# Tuning a helical minibinder against a bacterial transcriptional regulator

The target is a bacterial transcriptional regulator. Its binding site spans a helical surface and the neighbouring strands and loop, mixing exposed hydrophobic side chains with basic ones.

Target sequence: METASGTAESPDPVPALAREIFTGVAGKWALLILETLADRTLRFSELKRQVPGISHKMLAQTLRALERDAVVHRTVHPTVPPSVEYRLTEAGRELRGTVFGLCAWTRRHYAEIEAARRRSG

The starting binder, 81 residues long: SPSIDEIFEDVFDDLIELGSLKDDYEKLAAENGGEKEYAAKAQSARDLMTAIYKKYKAYFTENGEDAKVKDLKDLYEFLMQ

Structure prediction before any mutation:
């Protein structure tokens, strides 16, 4: 493939981006937000009520990060008063599925993983 | 006759909604060469957010709601970045 020969040593940006996305989603609140949104469209206060213990700032900060990564979509209705709603994007729904797959993998191997982890102590 | 807790939640919803509108108009202005109409709408949203912040900071301070003042300040500063 000629593009490969001309740019063969260009670093693939995908692994670094994937690491950043996984780091963000692995945070306590991001996973809960993904699961809470699921296939729903929620206003900020509705979402906050369903993620117990999250602060207003932490929710806003997490949603901004998820929006930046194209995981969450924010819709602003320019009504009077304005309204704002959040939902998972198509990529966000796929990411939620990927995280669910990791949980399934962990469940399948739970006994082996826990046994190995206990051997170190 | 909303409670202080209901007022607190309403203020946060208002700030989130206005902050989102501000961000959208700033993006539209940037995408359209600094279009004056979009920039003016963004600035209007910023001004209203500041007015709401100042009003309710004073309100919660007068009512001894120090934790709410801190939460309000934290969110406002984050949104205005």

Every structure and outcome described here is a computed prediction; none comes from an experiment.

The binder initially docks through helices 1 and 3. Its Phe8, Glu9, Phe12 and Leu75 gather around target His56. Further along, helix 1 passes target Phe44 and Ser45 and reaches the strands at Arg74, Val76 and Val84, while helix 3 lies against the target helix running from Lys57 to Arg64. Each round makes one binder mutation in the parent, meaning the best design so far.

## Round 1: p.Ser20Ile

The p.Ser20Ile change seems to hurt predicted binding. In the parent, Ser20 on helix 1 hydrogen-bonds to target Arg74 and rests against Val84. Isoleucine replaces the hydroxyl with branched bulk, which may fit poorly there, but the variant cannot be placed reliably enough to tell. Serine stays.

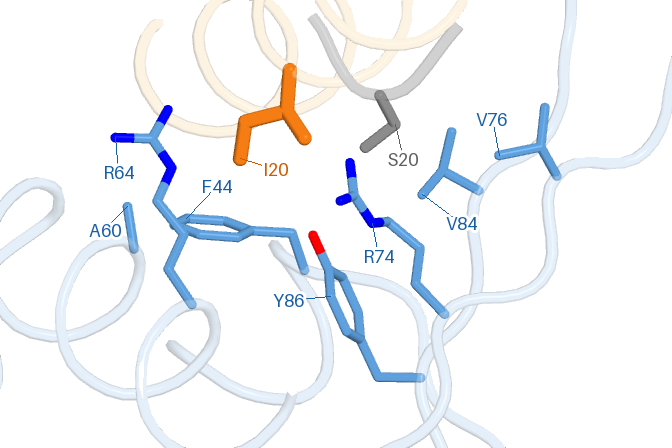
The p.Ser20Ile site near target Arg74, Val76 and Val84, with the old side chain gray, the new one orange and target residues blue. In every panel, a dashed line is a polar contact in that particular model; the text follows the consensus of the predictions, so the two can differ.

## Round 2: p.Phe78Tyr

The p.Phe78Tyr variant is expected to bind more weakly than the parent. Phe78, on binder helix 3, lies across target Lys57, Ala60, Gln61 and Arg64, whose aliphatic portions can form a bed for a ring. An added hydroxyl may be awkward to bury there, though the variant's docking is uncertain.

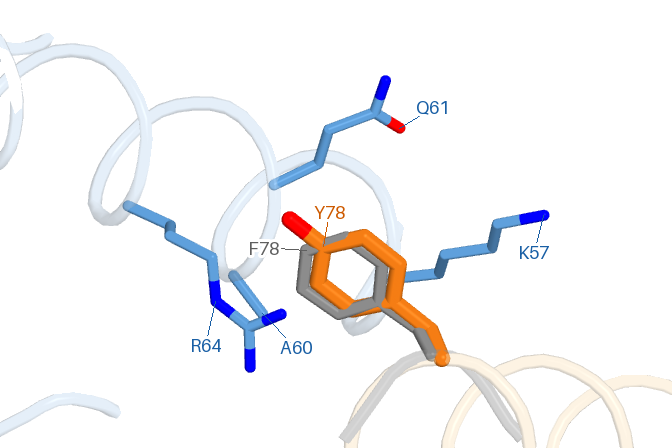
The p.Phe78Tyr mutation beside target Lys57, Ala60, Gln61 and Arg64.

## Round 3: p.Asp74Asn

A charge-removing mutation, p.Asp74Asn in the binder, weakens modelled binding. Asp74 on helix 3 leans against target Lys57. Asparagine has nearly the same shape, so lost attraction to the lysine is a reasonable guess, with no dependable geometry to confirm it.

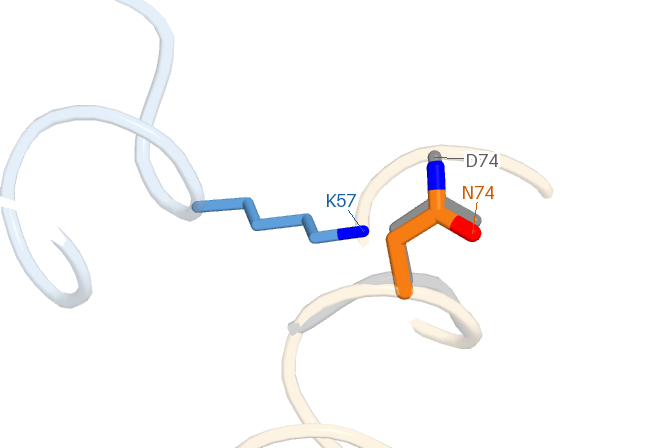
The p.Asp74Asn variant laid onto the parent's pose, next to target Lys57.

## Round 4: p.Phe78Glu

The binder bearing p.Phe78Glu is predicted to hold the target less well than the parent. A carboxylate could in principle pair with target Lys57 or Arg64, but no convincing arrangement emerges. Charge is probably a poor substitute for the nonpolar surface that the ring lays between them.

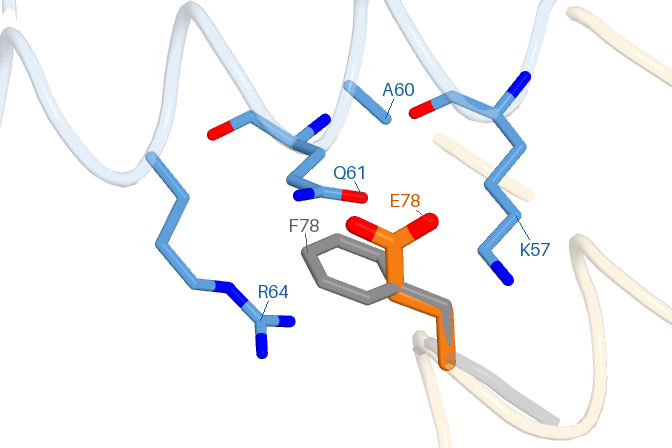
The p.Phe78Glu variant superposed on the parent's pose, with target Lys57, Ala60, Gln61 and Arg64.

## Round 5: p.Leu21Met

The p.Leu21Met change seems to do little to predicted binding. Leu21 on helix 1 touches target Val76. Methionine, similarly hydrophobic, might serve the same purpose, although its contacts remain unresolved. The starting design is still the parent.

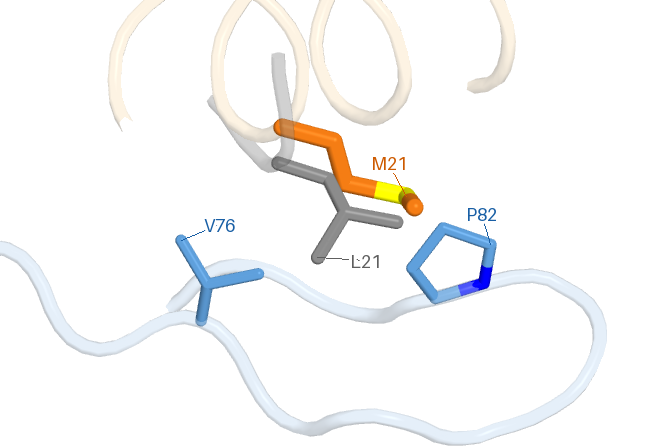
The p.Leu21Met mutation near target Val76 and Pro82.

## Round 6: p.Glu17Tyr

The p.Glu17Tyr variant is expected to bind far more strongly than the parent. Glu17 on helix 1 forms a salt bridge with target Arg43 and lies against Pro82, Ser83 and Val84. Tyrosine gives up the bridge and the serine contact, settling among target Val76, Pro78, Pro82 and Val84. Valines and prolines make a good seat for an aromatic ring and offer a carboxylate little in return for shedding water, which likely explains the gain.

Elsewhere, binder Ile16 reaches target Val84, binder Asp71 touches and hydrogen-bonds to target His56, and binder Leu21 leaves target Val76. This variant becomes the parent.

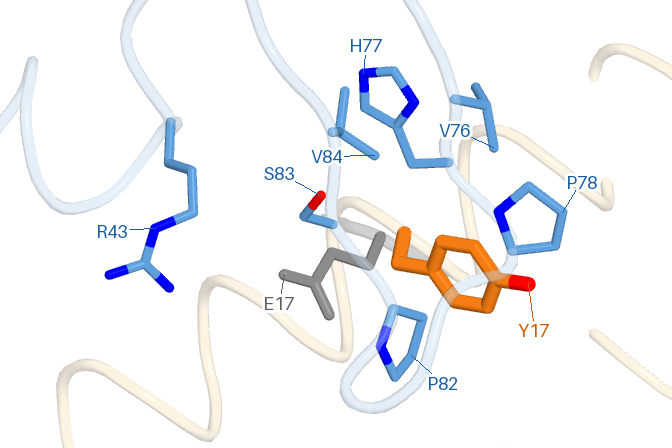
The p.Glu17Tyr mutation with target Arg43, Val76, Pro78, Pro82 and Val84.

## Round 7: p.Ser20Thr

A conservative mutation, p.Ser20Thr in the binder, greatly weakens computed binding. The parent's Ser20 hydrogen-bonds to target Arg74, whereas threonine presses against Arg74 and Val76 without that bond. The extra methyl may force the hydroxyl out of position, suggesting little room for a branched side chain.

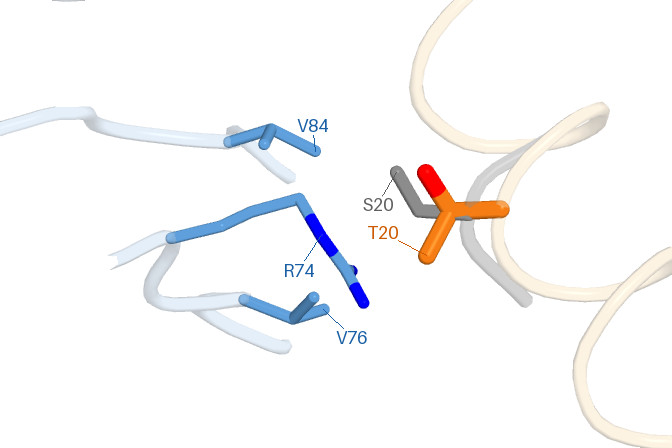
The p.Ser20Thr mutation facing target Arg74, Val76 and Val84.

## Round 8: p.Ile16Leu

The binder bearing p.Ile16Leu is predicted to stick far less well than the parent. Ile16 on helix 1 spans target Phe44 and Val84, while leucine reaches only Phe44. Binder Tyr17 also loses Val84, and binder Asp13 loses a hydrogen bond to target Ser45. Since the two side chains are isomers, shape is the likely issue: moving the branch appears to unsettle the neighbours too.

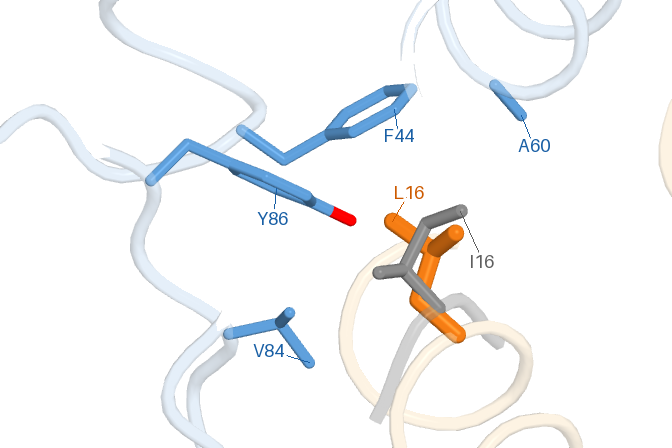
The p.Ile16Leu mutation among target Phe44, Ala60, Val84 and Tyr86.

## Round 9: p.Leu79Trp

The p.Leu79Trp change seems to hurt modelled affinity. Leu79, near the end of helix 3, only grazes target Arg64. Tryptophan contacts target Ala60, and binder Glu9 gains a hydrogen bond to target His56. These added contacts do not explain the decline.

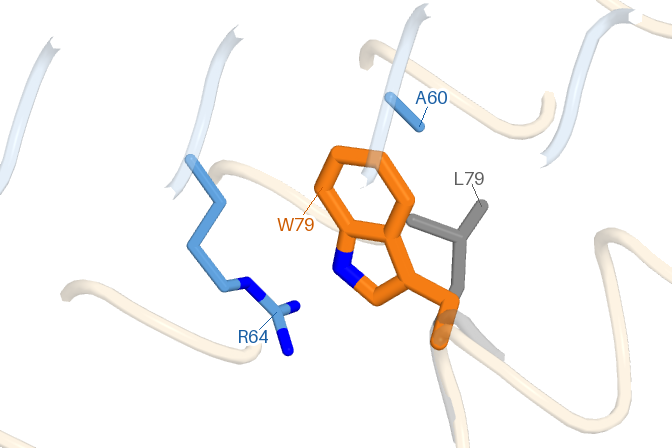
The p.Leu79Trp mutation beside target Ala60 and Arg64.

## Round 10: p.Ser20Tyr

The p.Ser20Tyr variant is expected to show weaker binding than the parent. Tyrosine trades serine's hydrogen bond to target Arg74 for one to Tyr86, and lies against Arg74 and Val84. Binder Glu9 also comes to touch target Ser45. With isoleucine, threonine and tyrosine all falling short, the simplest reading is that this position prefers a small residue.

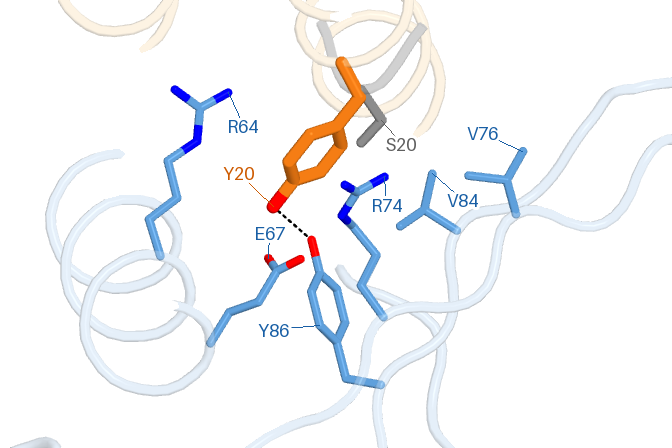
The p.Ser20Tyr mutation with target Arg74, Val84 and Tyr86.

## Round 11: p.Phe78Ile

An aromatic-to-aliphatic mutation, p.Phe78Ile in the binder, sharply weakens predicted binding. Isoleucine still meets target Lys57 and Gln61 but lacks the ring's packing against Ala60 and Arg64. That arginine instead takes backbone hydrogen bonds with binder Ile78 and Leu79, and sits near the like charge of binder Lys22. Binder Asp13 loses a hydrogen bond to target Ser45, and binder Asp71 parts from target His56. Hydrophobicity alone seems insufficient without the ring's reach.

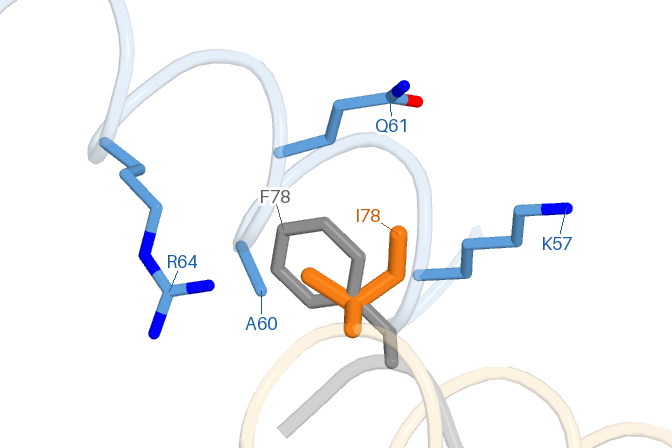
The p.Phe78Ile mutation against target Lys57, Ala60, Gln61 and Arg64.

## Round 12: p.Asp74Glu

The binder bearing p.Asp74Glu is computed to hold the target about as well as the parent. Either acid rests against target Lys57. Taken with the asparagine result on the earlier parent, this suggests that charge matters more than length here. Aspartate is retained.

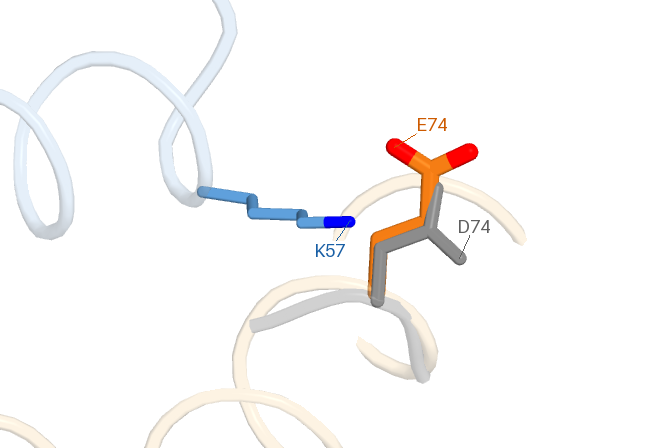
The p.Asp74Glu mutation next to target Lys57.

## Round 13: p.Asp13Thr

The p.Asp13Thr change seems to hurt predicted binding badly. In the parent, Asp13 on helix 1 hydrogen-bonds to both the backbone and side chain of target Ser45. Threonine is shorter in reach, neutral and branched, and probably cannot do the same, though the variant yields no trustworthy complex to inspect.

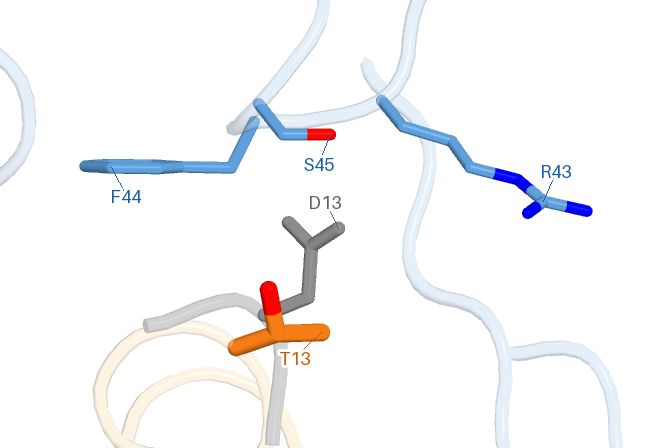
The p.Asp13Thr mutation near target Arg43, Phe44 and Ser45.

## Round 14: p.Asp71Thr

The p.Asp71Thr variant is expected to bind much more weakly than the parent. Asp71 on helix 3 both touches and hydrogen-bonds to target His56, and threonine keeps only the touch. Losing a carboxylate partner for the imidazole plausibly contributes to the drop.

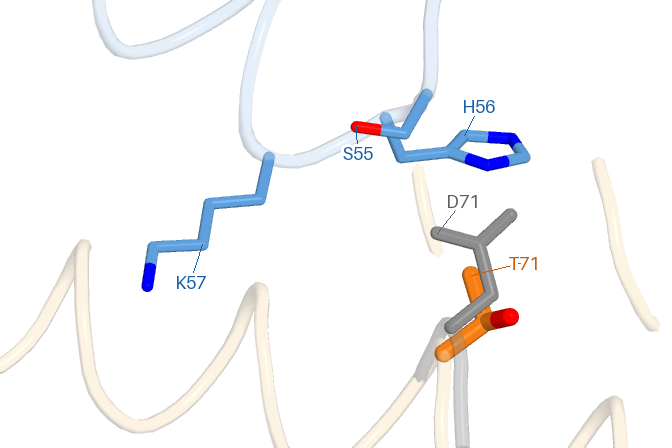
The p.Asp71Thr mutation beside target Ser55, His56 and Lys57.

## Round 15: p.Phe78Met

A swap to a flexible side chain, p.Phe78Met in the binder, weakens modelled binding. Methionine reaches the same target residues as the ring, which may be why it costs less than isoleucine. The other shifts recur, however: target Arg64 takes backbone hydrogen bonds with binder residues 78 and 79 and lies near binder Lys22, while binder Asp13 loses a bond to target Ser45 and binder Asp71 leaves target His56. A flat, wholly nonpolar ring appears to fit best.

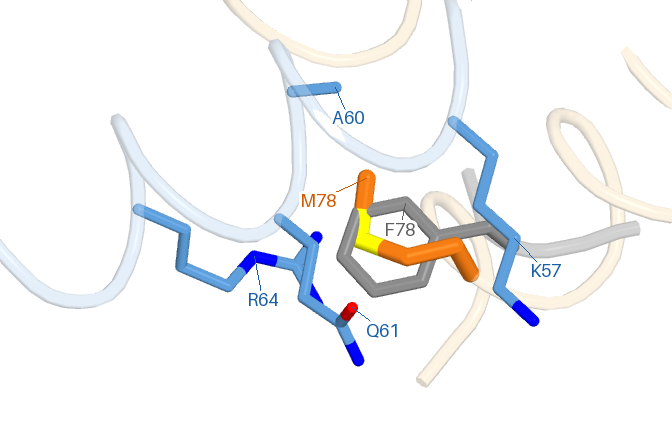
The p.Phe78Met mutation across target Lys57, Ala60, Gln61 and Arg64.

## Round 16: p.Phe12Met

The binder bearing p.Phe12Met is predicted to stick better than the parent, and takes its place. Both side chains extend from helix 1 to target His56. Methionine may mould itself around the imidazole more easily, but the contacts alone do not account for the gain.

Indeed, binder Asp13 loses a hydrogen bond to target Ser45, and binder Asp71 loses its hold on target His56. Those interactions are evidently dispensable in this variant, so their loss may not be the whole explanation for earlier declines.

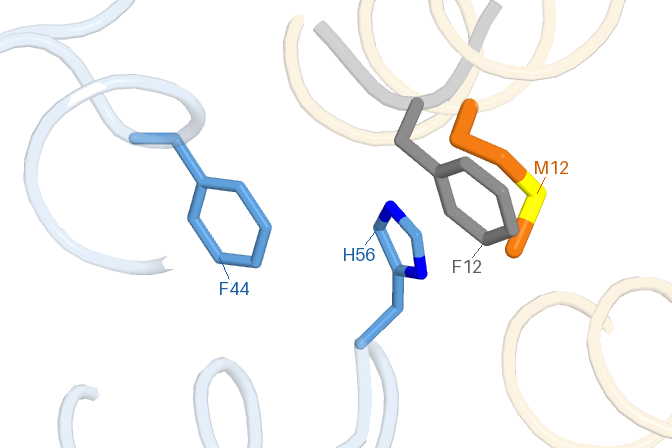
The p.Phe12Met mutation with target Phe44 and His56.

## Round 17: p.Leu48Gln

The p.Leu48Gln change seems to leave predicted binding about where it was. Position 48 lies on binder helix 2, and neither residue makes lasting contact with the target, which fits the neutral result. Leucine stays.

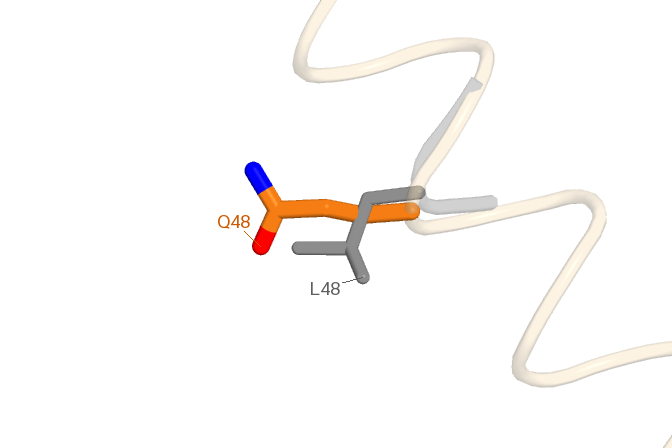
The p.Leu48Gln mutation, with no target residue close enough to draw.

## The design carrying p.Phe12Met and p.Glu17Tyr

The best design of the series combines p.Glu17Tyr with p.Phe12Met. It ranks far above the start in predicted binding, and its interface is modelled with confidence.

Final sequence: SPSIDEIFEDVMDDLIYLGSLKDDYEKLAAENGGEKEYAAKAQSARDLMTAIYKKYKAYFTENGEDAKVKDLKDLYEFLMQ

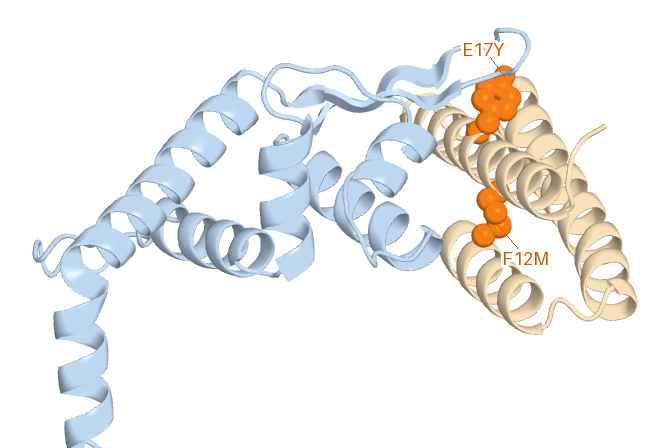
The whole final complex, with the target pale blue, the binder pale orange, and the side chains from p.Phe12Met and p.Glu17Tyr as orange spheres.

## What this target wants from a binder

The predictions favor well-shaped nonpolar packing with acidic residues around it. On helix 1, that means tyrosine at 17 against target Val76, Pro78, Pro82 and Val84, and isoleucine at 16 between target Phe44 and Val84. Methionine is preferred to phenylalanine at 12, where it joins binder Phe8, Glu9 and Leu75 around target His56. Position 20 does best as serine, probably for its small size, since in the final complex it touches target Arg74 without a hydrogen bond. On helix 3, Phe78 outperforms every replacement tried on the surface from target Lys57 to Arg64.

Either acid serves at binder position 74, beside target Lys57. Binder Asp23 and Asp24 form salt bridges with target Arg64 and Arg74 respectively in the final model, though no round tests them.

The predictions argue against enlarging binder Ser20, moving the branch of Ile16, placing tryptophan at 79, or putting threonine in place of Asp13 or Asp71. Even conservative mutations can be costly on this surface, and an added contact is no assurance of better predicted binding.